Q: How can a binder grip a site where greasy side chains lie among charged ones?

A: It has to cover the nonpolar surface without stranding charges away from water. The site here, on a bacterial RelE/ParE family toxin from a type II toxin-antitoxin system, spans helix, loop and strand, and the binder is a nanobody. Every structure described, and every gain, loss or tie, is calculated rather than measured.

Q: The target sequence is: MDEEQADDEKPLRFVGSSREALRDFPESARKDAGIELYMVQKGEQPTDFKYMKSVGSGVYEIRVRGEDSDQYRVMYIAKHDEAVFVLHAFQKTSQETEQKDIDLARDRLKAVEEHVRQEQRAR

The starting nanobody is: DVQLVESGGGLVQPGGSLRLSCAASESISSRNAMAWYRQGPGEQRELVAVILYKGGTYYADSVKGRFTISRDNAKNMVYLLMSNLRPEDTAVYYCNRRRLPPWGQGTQVTVSS

Structure prediction before any mutation:
Amino acid sequence: MDEEQADDEKPLRFVGSSREALRDFPESARKDAGIELYMVQKGEQPTDFKYMKSVGSGVYEIRVRGEDSDQYRVMYIAKHDEAVFVLHAFQKTSQETEQKDIDLARDRLKAVEEHVRQEQRAR
Amino acid sequence: DVQLVESGGGLVQPGGSLRLSCAASESISSRNAMAWYRQGPGEQRELVAVILYKGGTYYADSVKGRFTISRDNAKNMVYLLMSNLRPEDTAVYYCNRRRLPPWGQGTQVTVSS
């Protein structure tokens, strides 16, 4: 009965209000984003993604389409062994990612990297 | 440009089983997750099951324990084994690379006494 899930699955952690932001997606986009994050947790490549050099090293953006061609984005970093960290989730309302979304993701990335440094010191 | 052809649907009584097949017209070489969707009369298309390239699976709550998705990457095939079928499983079933156009014609599954 103690049989753990045999799957090699990295935990998922939400930074700041990113969980709430993801929950605010329309139902179909929320489910699709969750499955794409599940792929990342399993070490597989998402269906449609972009490297986000402007946010930082190792940061990627999952791109999810809604039923009405609405565009949604989930920014994450998965290079740390501890977890896949979700930095930001948002609806894209223009062709370029707005600076506010980049800045928020950068702030949250700093928090993740400080957390990881502190965990490394405590070991 | 990838064409997906669903087959294996039909009329089946409640409690019965069917196996659906999805053939791709060319190799799904990008290591994509594949999915089955269904659309009942007057309803929106809904996700049924997902299979990852490496074999991990995800199922809608309404089909857990009754449906099994599988794939054969060498043959470019995806399958859906449906067991203990119920009238509410009646729908056109589609396979797809995670909601990306184009959609195939689908295969009709009808569960009726």
């Amino acid at each position: 009965m103690d049989e753990e899930q045999a799957d090699d699955e990295k935990p998922l952690r939400f930074v700041g209000s990113s969980r709430e932001a993801l929950r605010d997606f329309p139902e179909s986009a929320r489910k699709d984003a969750g499955i794409e994050l599940y792929m990342v947790q399993k070490g597989e490549q998402p269906t449609d993604f972009k490297y986000m050099k402007s946010v930082g090293s190792g940061v990627y953006e999952i791109r999810v389409r809604g039923e009405d061609s609405d565009q949604y984005r989930v920014m994450y970093i998965a290079k740390h062994d501890e977890a896949v960290f979700v930095l930001h989730a948002f609806q894209k309302t223009s062709q370029e990612t707005e600076q506010k979304d980049i800045d928020l993701a950068r702030d949250r990335l700093k928090a993740v990297e400080e957390h990881v440094r502190q965990e490394q010191r405590a070991r | 440009d990838v064409q997906l052809v669903e087959s294996g649907g039909g009329l089946v009584q409640p409690g019965g089983s069917l196996r659906l097949s999805c053939a791709a017209s060319e190799s799904i070489s990008s290591r994509n997750a594949m999915a089955w969707y269904r659309q009942g009369p007057g309803e929106q298309r809904e996700l049924v099951a997902v299979i990852l390239y490496k074999g991990g699976t995800y199922y809608a709550d309404s089909v857990k324990g009754r449906f099994t998705i599988s794939r054969d990457n060498a043959k470019n095939m995806v399958y859906l084994l449906m067991s203990n079928l119920r009238p509410e499983d009646t729908a056109v079933y589609y396979c797809n690379r995670r909601r990306l156009p184009p959609w195939g014609q689908g295969t009709q599954v009808t569960v009726s006494s």

How do they meet?

A: Numbering runs sequentially along each chain, with no antibody scheme. The nanobody's Ala33, Val50, Leu52 and Tyr58 cover a target helix bearing Ile35, Tyr38 and Met39. Its CDR2 backbone hydrogen-bonds to the target's loop residue Glu44, while Arg98 and Arg99 in CDR3 form salt bridges with target acids. Each variant is compared with the parent sequence, the highest-ranked design up to that point.

Q: What does K54H do in CDR2?

A: Predicted binding is essentially unchanged, so the parent sequence stays. Histidine, like lysine, rests against the target's Glu44 and bonds to it through the backbone, suggesting that a full positive charge is dispensable here.

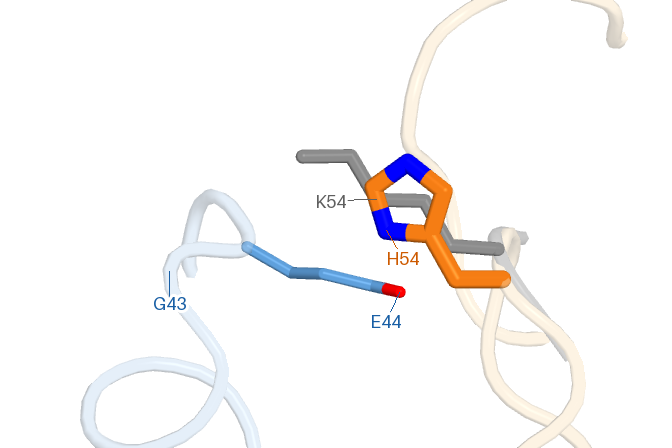
K54H beside the target's Gly43 and Glu44, with the old side chain gray, the new one orange and target residues blue. These views use one predicted model apiece and draw its polar contacts as dashes; the text goes by what most predictions agree on, which may be fewer bonds.

Q: And A33L, in CDR1?

A: It ranks worse and is dropped. Alanine touches the target's Met39, whereas the leucine variant cannot be placed reliably. The larger side chain may simply lack room.

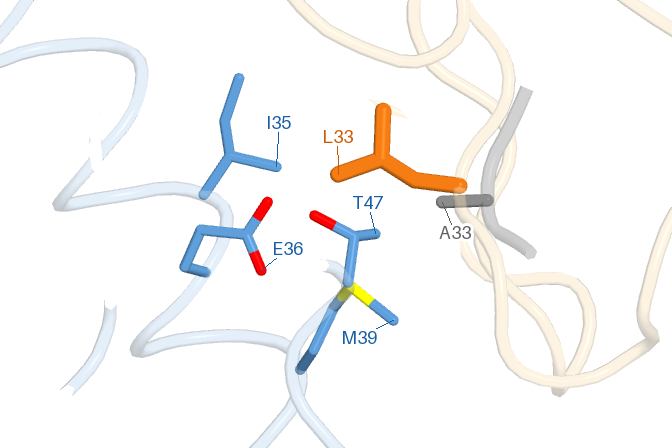
A33L with the target's Ile35, Glu36, Met39 and Thr47.

Q: What about Y53L with Y58N, both in CDR2?

A: The pair is predicted to weaken binding and is discarded. Tyr53 bonds to the target's Glu44 through its backbone, and Tyr58 lies against the target's Ile35. Polar asparagine may cover isoleucine poorly, but the new binding geometry is uncertain and neither edit is isolated.

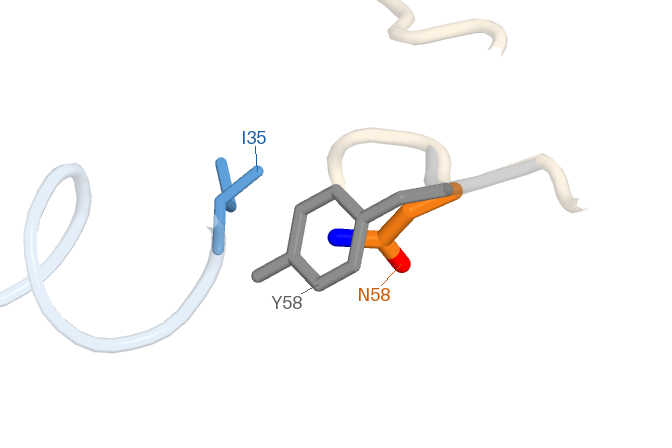
Y58N near the target's Ile35, with the variant laid onto the earlier design's pose.

Q: How do L52R in CDR2 and R99E in CDR3 fare together?

A: The modelled interaction gets weaker, and neither is kept. Leu52 nestles among the target's Tyr38, Met39, Lys42 and Glu44, while Arg99 pairs with its Asp32 and Glu67. No dependable arrangement emerges for the variant. Burying a charge at 52 or pointing an acid at acids could each be costly.

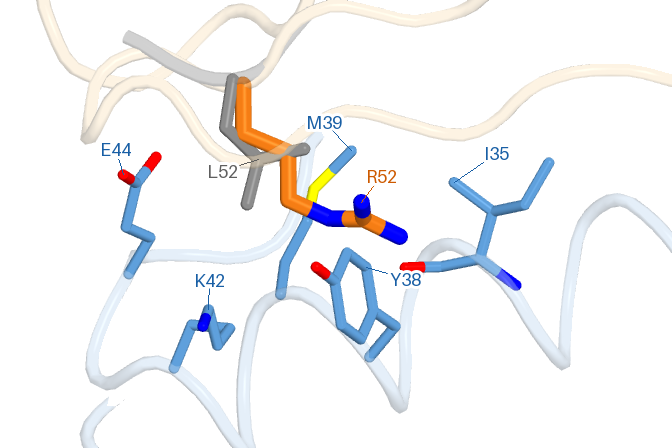
L52R, laid onto the earlier design's pose, with the target's Ile35, Tyr38, Met39, Lys42 and Glu44.

Q: What happens with Y53F?

A: Predicted binding is improved, and Phe53 enters the parent sequence. The ring loses its hydroxyl, while the backbone bond to the target's Glu44 persists. The contacts do not explain the gain.

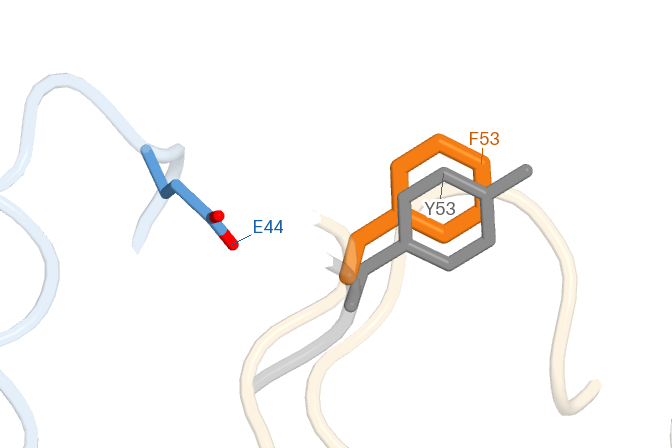
Y53F beside the target's Glu44.

Q: And G56S, further along CDR2?

A: This edit is predicted to strengthen binding and is carried forward. Glycine only grazes the target's Tyr38, whereas serine sits against it, probably filling a small gap.

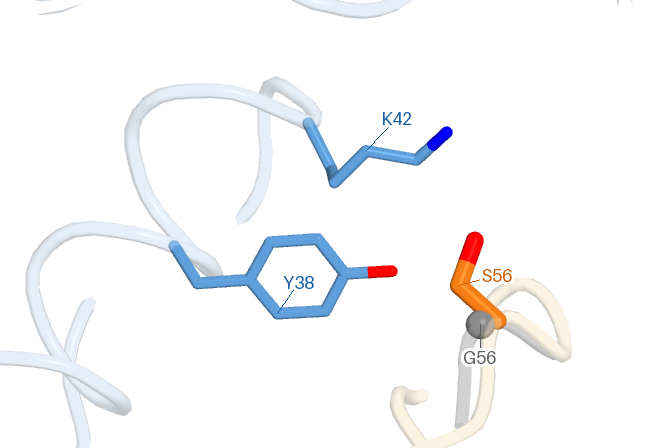
G56S with the target's Tyr38 and Lys42.

Q: What does L52F do?

A: It ranks worse, so Leu52 stays. The ring keeps the target's Met39 and Glu44 but trades Tyr38 and Lys42 for Ile35 and Glu36. The nanobody shifts, gaining CDR2 hydrogen bonds to the target loop, while its Ala33 and Arg98 leave Met39 and Arg98 loses its bond to the Asp32 backbone. Those losses may outweigh the gains.

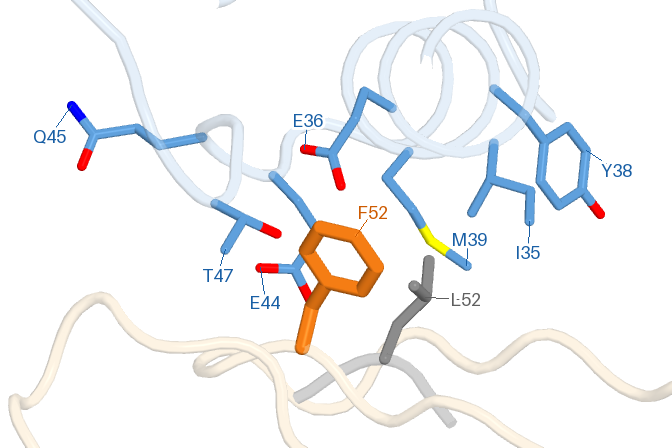
L52F with the target's Ile35, Glu36, Tyr38, Met39, Glu44, Gln45 and Thr47.

Q: What about R98N with R99D in CDR3?

A: Predicted binding is sharply reduced, and both are rejected. In the parent sequence, both arginines pair with the target's Asp32, and Arg98 also reaches Glu36, Ile35, Met39 and Thr47. The variant's placement is unreliable, but replacing both positive charges with a short amide and an acid plausibly suits this acidic patch badly.

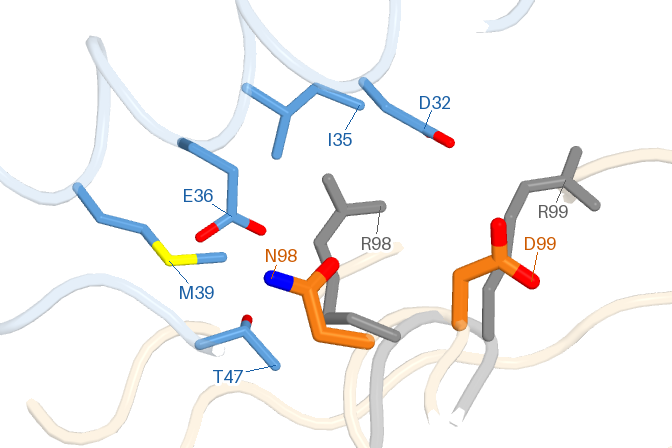
R98N and R99D, laid onto the earlier design's pose, with the target's Asp32, Ile35, Glu36, Met39 and Thr47.

Q: And Y58S with L100V in CDR3?

A: The modelled interaction gets much weaker, so the parent sequence stands. Tyr58 covers the target's Ile35 and Leu100 its Thr47, but neither shorter replacement holds a lasting contact. The nanobody's Arg98 also leaves Met39. Lost nonpolar coverage is a likely cause, though each edit's share is unknown.

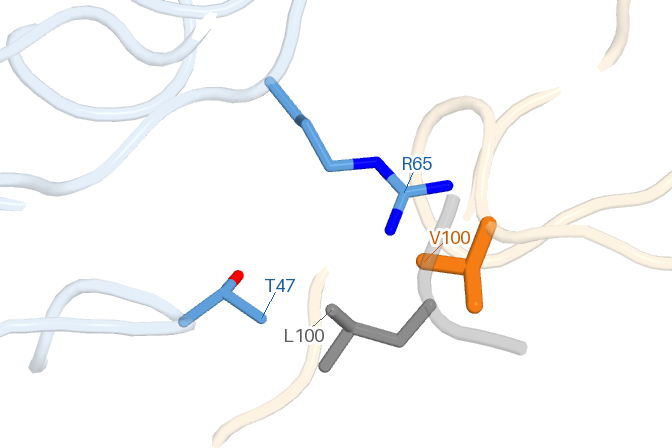
L100V with the target's Thr47 and Arg65.

Q: What does R98F do?

A: It ranks better, and Phe98 joins the parent sequence. Arginine's salt bridges to the target's Asp32 and Glu36 vanish, but the ring lies along those residues, Ile35 and Met39. Meanwhile, the nanobody's Arg99 gains a salt bridge to Glu36, a hydrogen bond to the Arg63 backbone and contact with Val64. The ring apparently covers the helix while its neighbour handles the charges.

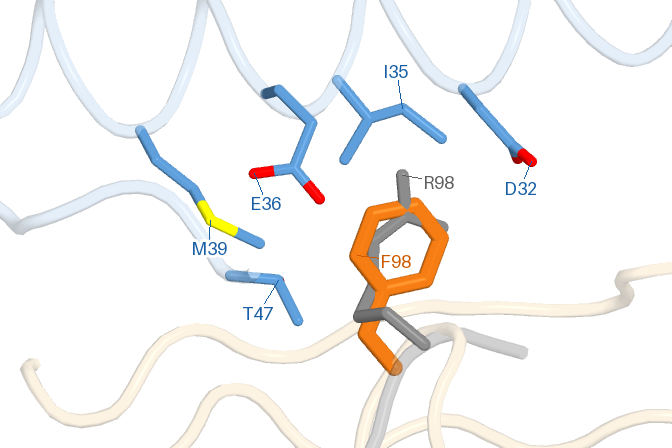
R98F with the target's Asp32, Ile35, Glu36, Met39 and Thr47.

Q: How about Y58F with R99L?

A: Together they are predicted to weaken binding and are set aside. Phe58 touches the target's Ile35 as tyrosine does. Leu99 still meets the target's Asp32 and Glu36 but cannot form salt bridges, and it loses Arg63 and Val64. That points toward position 99, without proving it.

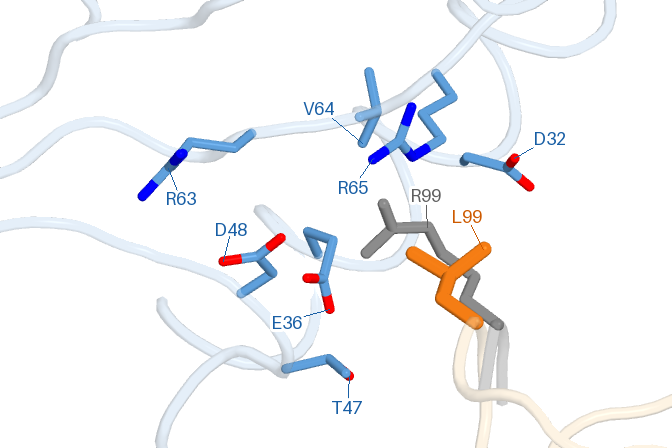
R99L with the target's Asp32, Glu36, Thr47, Asp48, Arg63, Val64 and Arg65.

Q: And F53L with R99P?

A: Predicted binding is reduced, and neither is retained. Leu53 preserves the backbone bond to the target's Glu44, but Pro99 touches only Thr47, abandoning the acids and the strand. New nanobody contacts with the target's Ile35 and Tyr38 come with losses at Ala33 and Leu100. Removing arginine is a plausible cause, again not isolated.

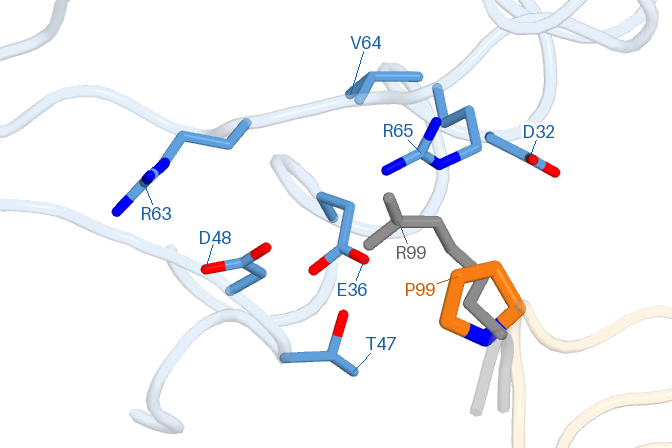
R99P with the target's Asp32, Glu36, Thr47, Asp48, Arg63, Val64 and Arg65.

Q: What happens with F98L?

A: It ranks far worse, so Phe98 remains. Leucine merely brushes the target helix that the ring covers. The nanobody's Val50 also loses Ile35, and Arg99 loses Arg63 and Val64. Being nonpolar seems insufficient, since arginine and phenylalanine both reach further and fare better.

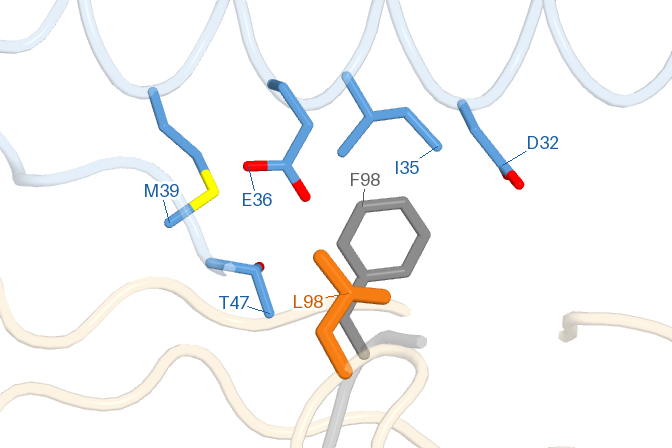
F98L with the target's Asp32, Ile35, Glu36, Met39 and Thr47.

Q: And S29A, in CDR1?

A: The modelled interaction is about the same, and the edit is not adopted. Neither serine nor alanine makes sustained contact with the target.

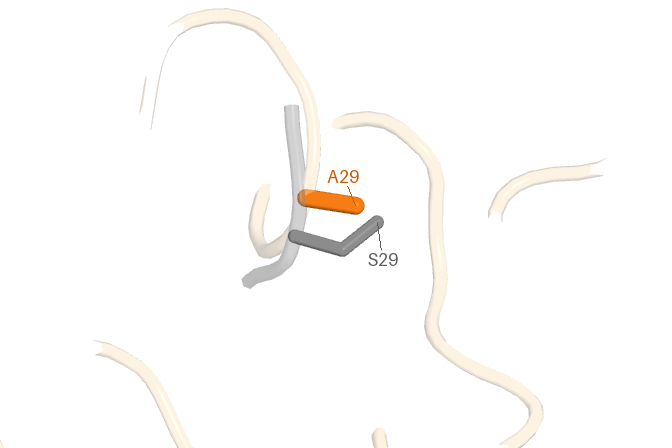
S29A, with no target residue close enough to be drawn.

Q: What about L52F with G55F in CDR2?

A: This combination is predicted to strengthen binding, and both enter the parent sequence. The nanobody shifts, and Phe52 keeps the target's Met39 and Glu44 while exchanging Tyr38 and Lys42 for Thr47. Gly55 has no stable contact, but Phe55 bonds to Glu44 through its backbone, as Ser56 now does. The nanobody's Lys54 gains a bond to the Gly43 backbone and Phe53 reaches Thr47, while Ala33, Val50 and Ser56 lose helix contacts.

A closer hold on the target loop may explain the gain. L52F alone ranks worse in the earlier design, but that design also has Arg98, so G55F cannot take sole credit.

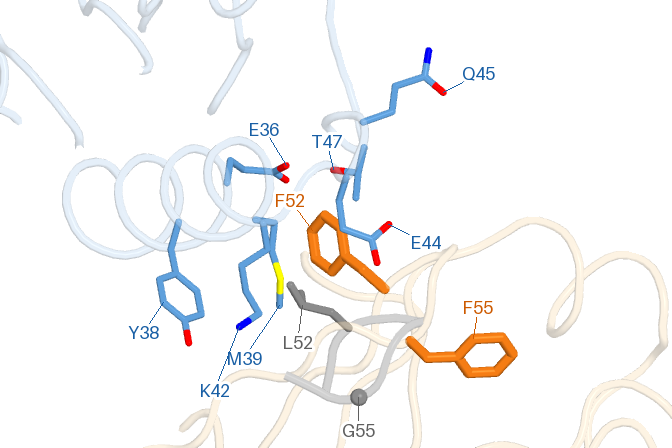
L52F and G55F with the target's Glu36, Tyr38, Met39, Lys42, Glu44, Gln45 and Thr47.

Q: What does S29A do in this background?

A: Predicted binding is again about level, and Ser29 stays. With either side chain, this position has no persistent contact with the target.

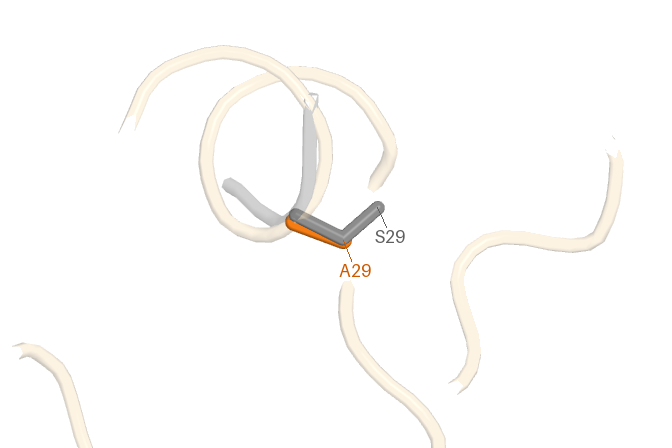
S29A, again with no target residue near enough to be drawn.

Q: Which design ranks highest overall?

A: The one carrying L52F, Y53F, G55F, G56S and R98F. It ranks far better than the start, and its interface is predicted with confidence.

Its sequence is: DVQLVESGGGLVQPGGSLRLSCAASESISSRNAMAWYRQGPGEQRELVAVIFFKFSTYYADSVKGRFTISRDNAKNMVYLLMSNLRPEDTAVYYCNRFRLPPWGQGTQVTVSS

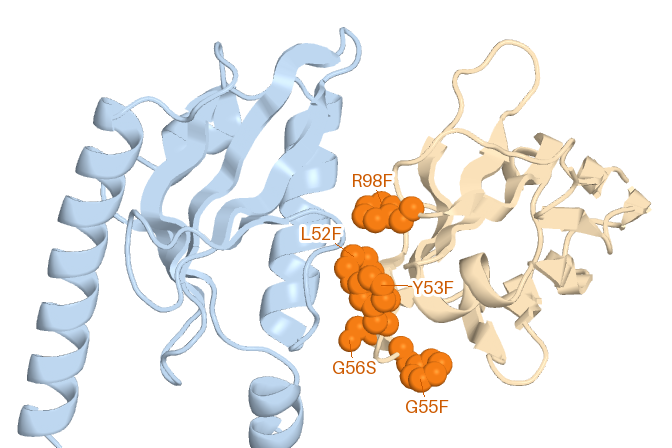
The whole final complex, with the target pale blue, the binder pale orange and side chains that differ from the start as orange spheres.

Q: So what does this target want from a binder?

A: The predictions favor a CDR2 whose backbone, from 53 to 56, hydrogen-bonds to the target's Glu44, with a small serine at 56 and phenylalanine at 53. They favor aromatic cover for the helix: the nanobody's Phe98 on Ile35, Tyr58 on Ile35 and Tyr38, and Phe52 on Met39, the last only in the design that also has Phe55 and Phe98. At 99 they favor arginine, which pairs with the target's Glu36 and reaches Thr47 and the strand.

They disfavor leucine at 33 or 98. Judging from combined edits only, they also argue against a charge at 52, small polar residues at 58, shortening Leu100 and replacing Arg99.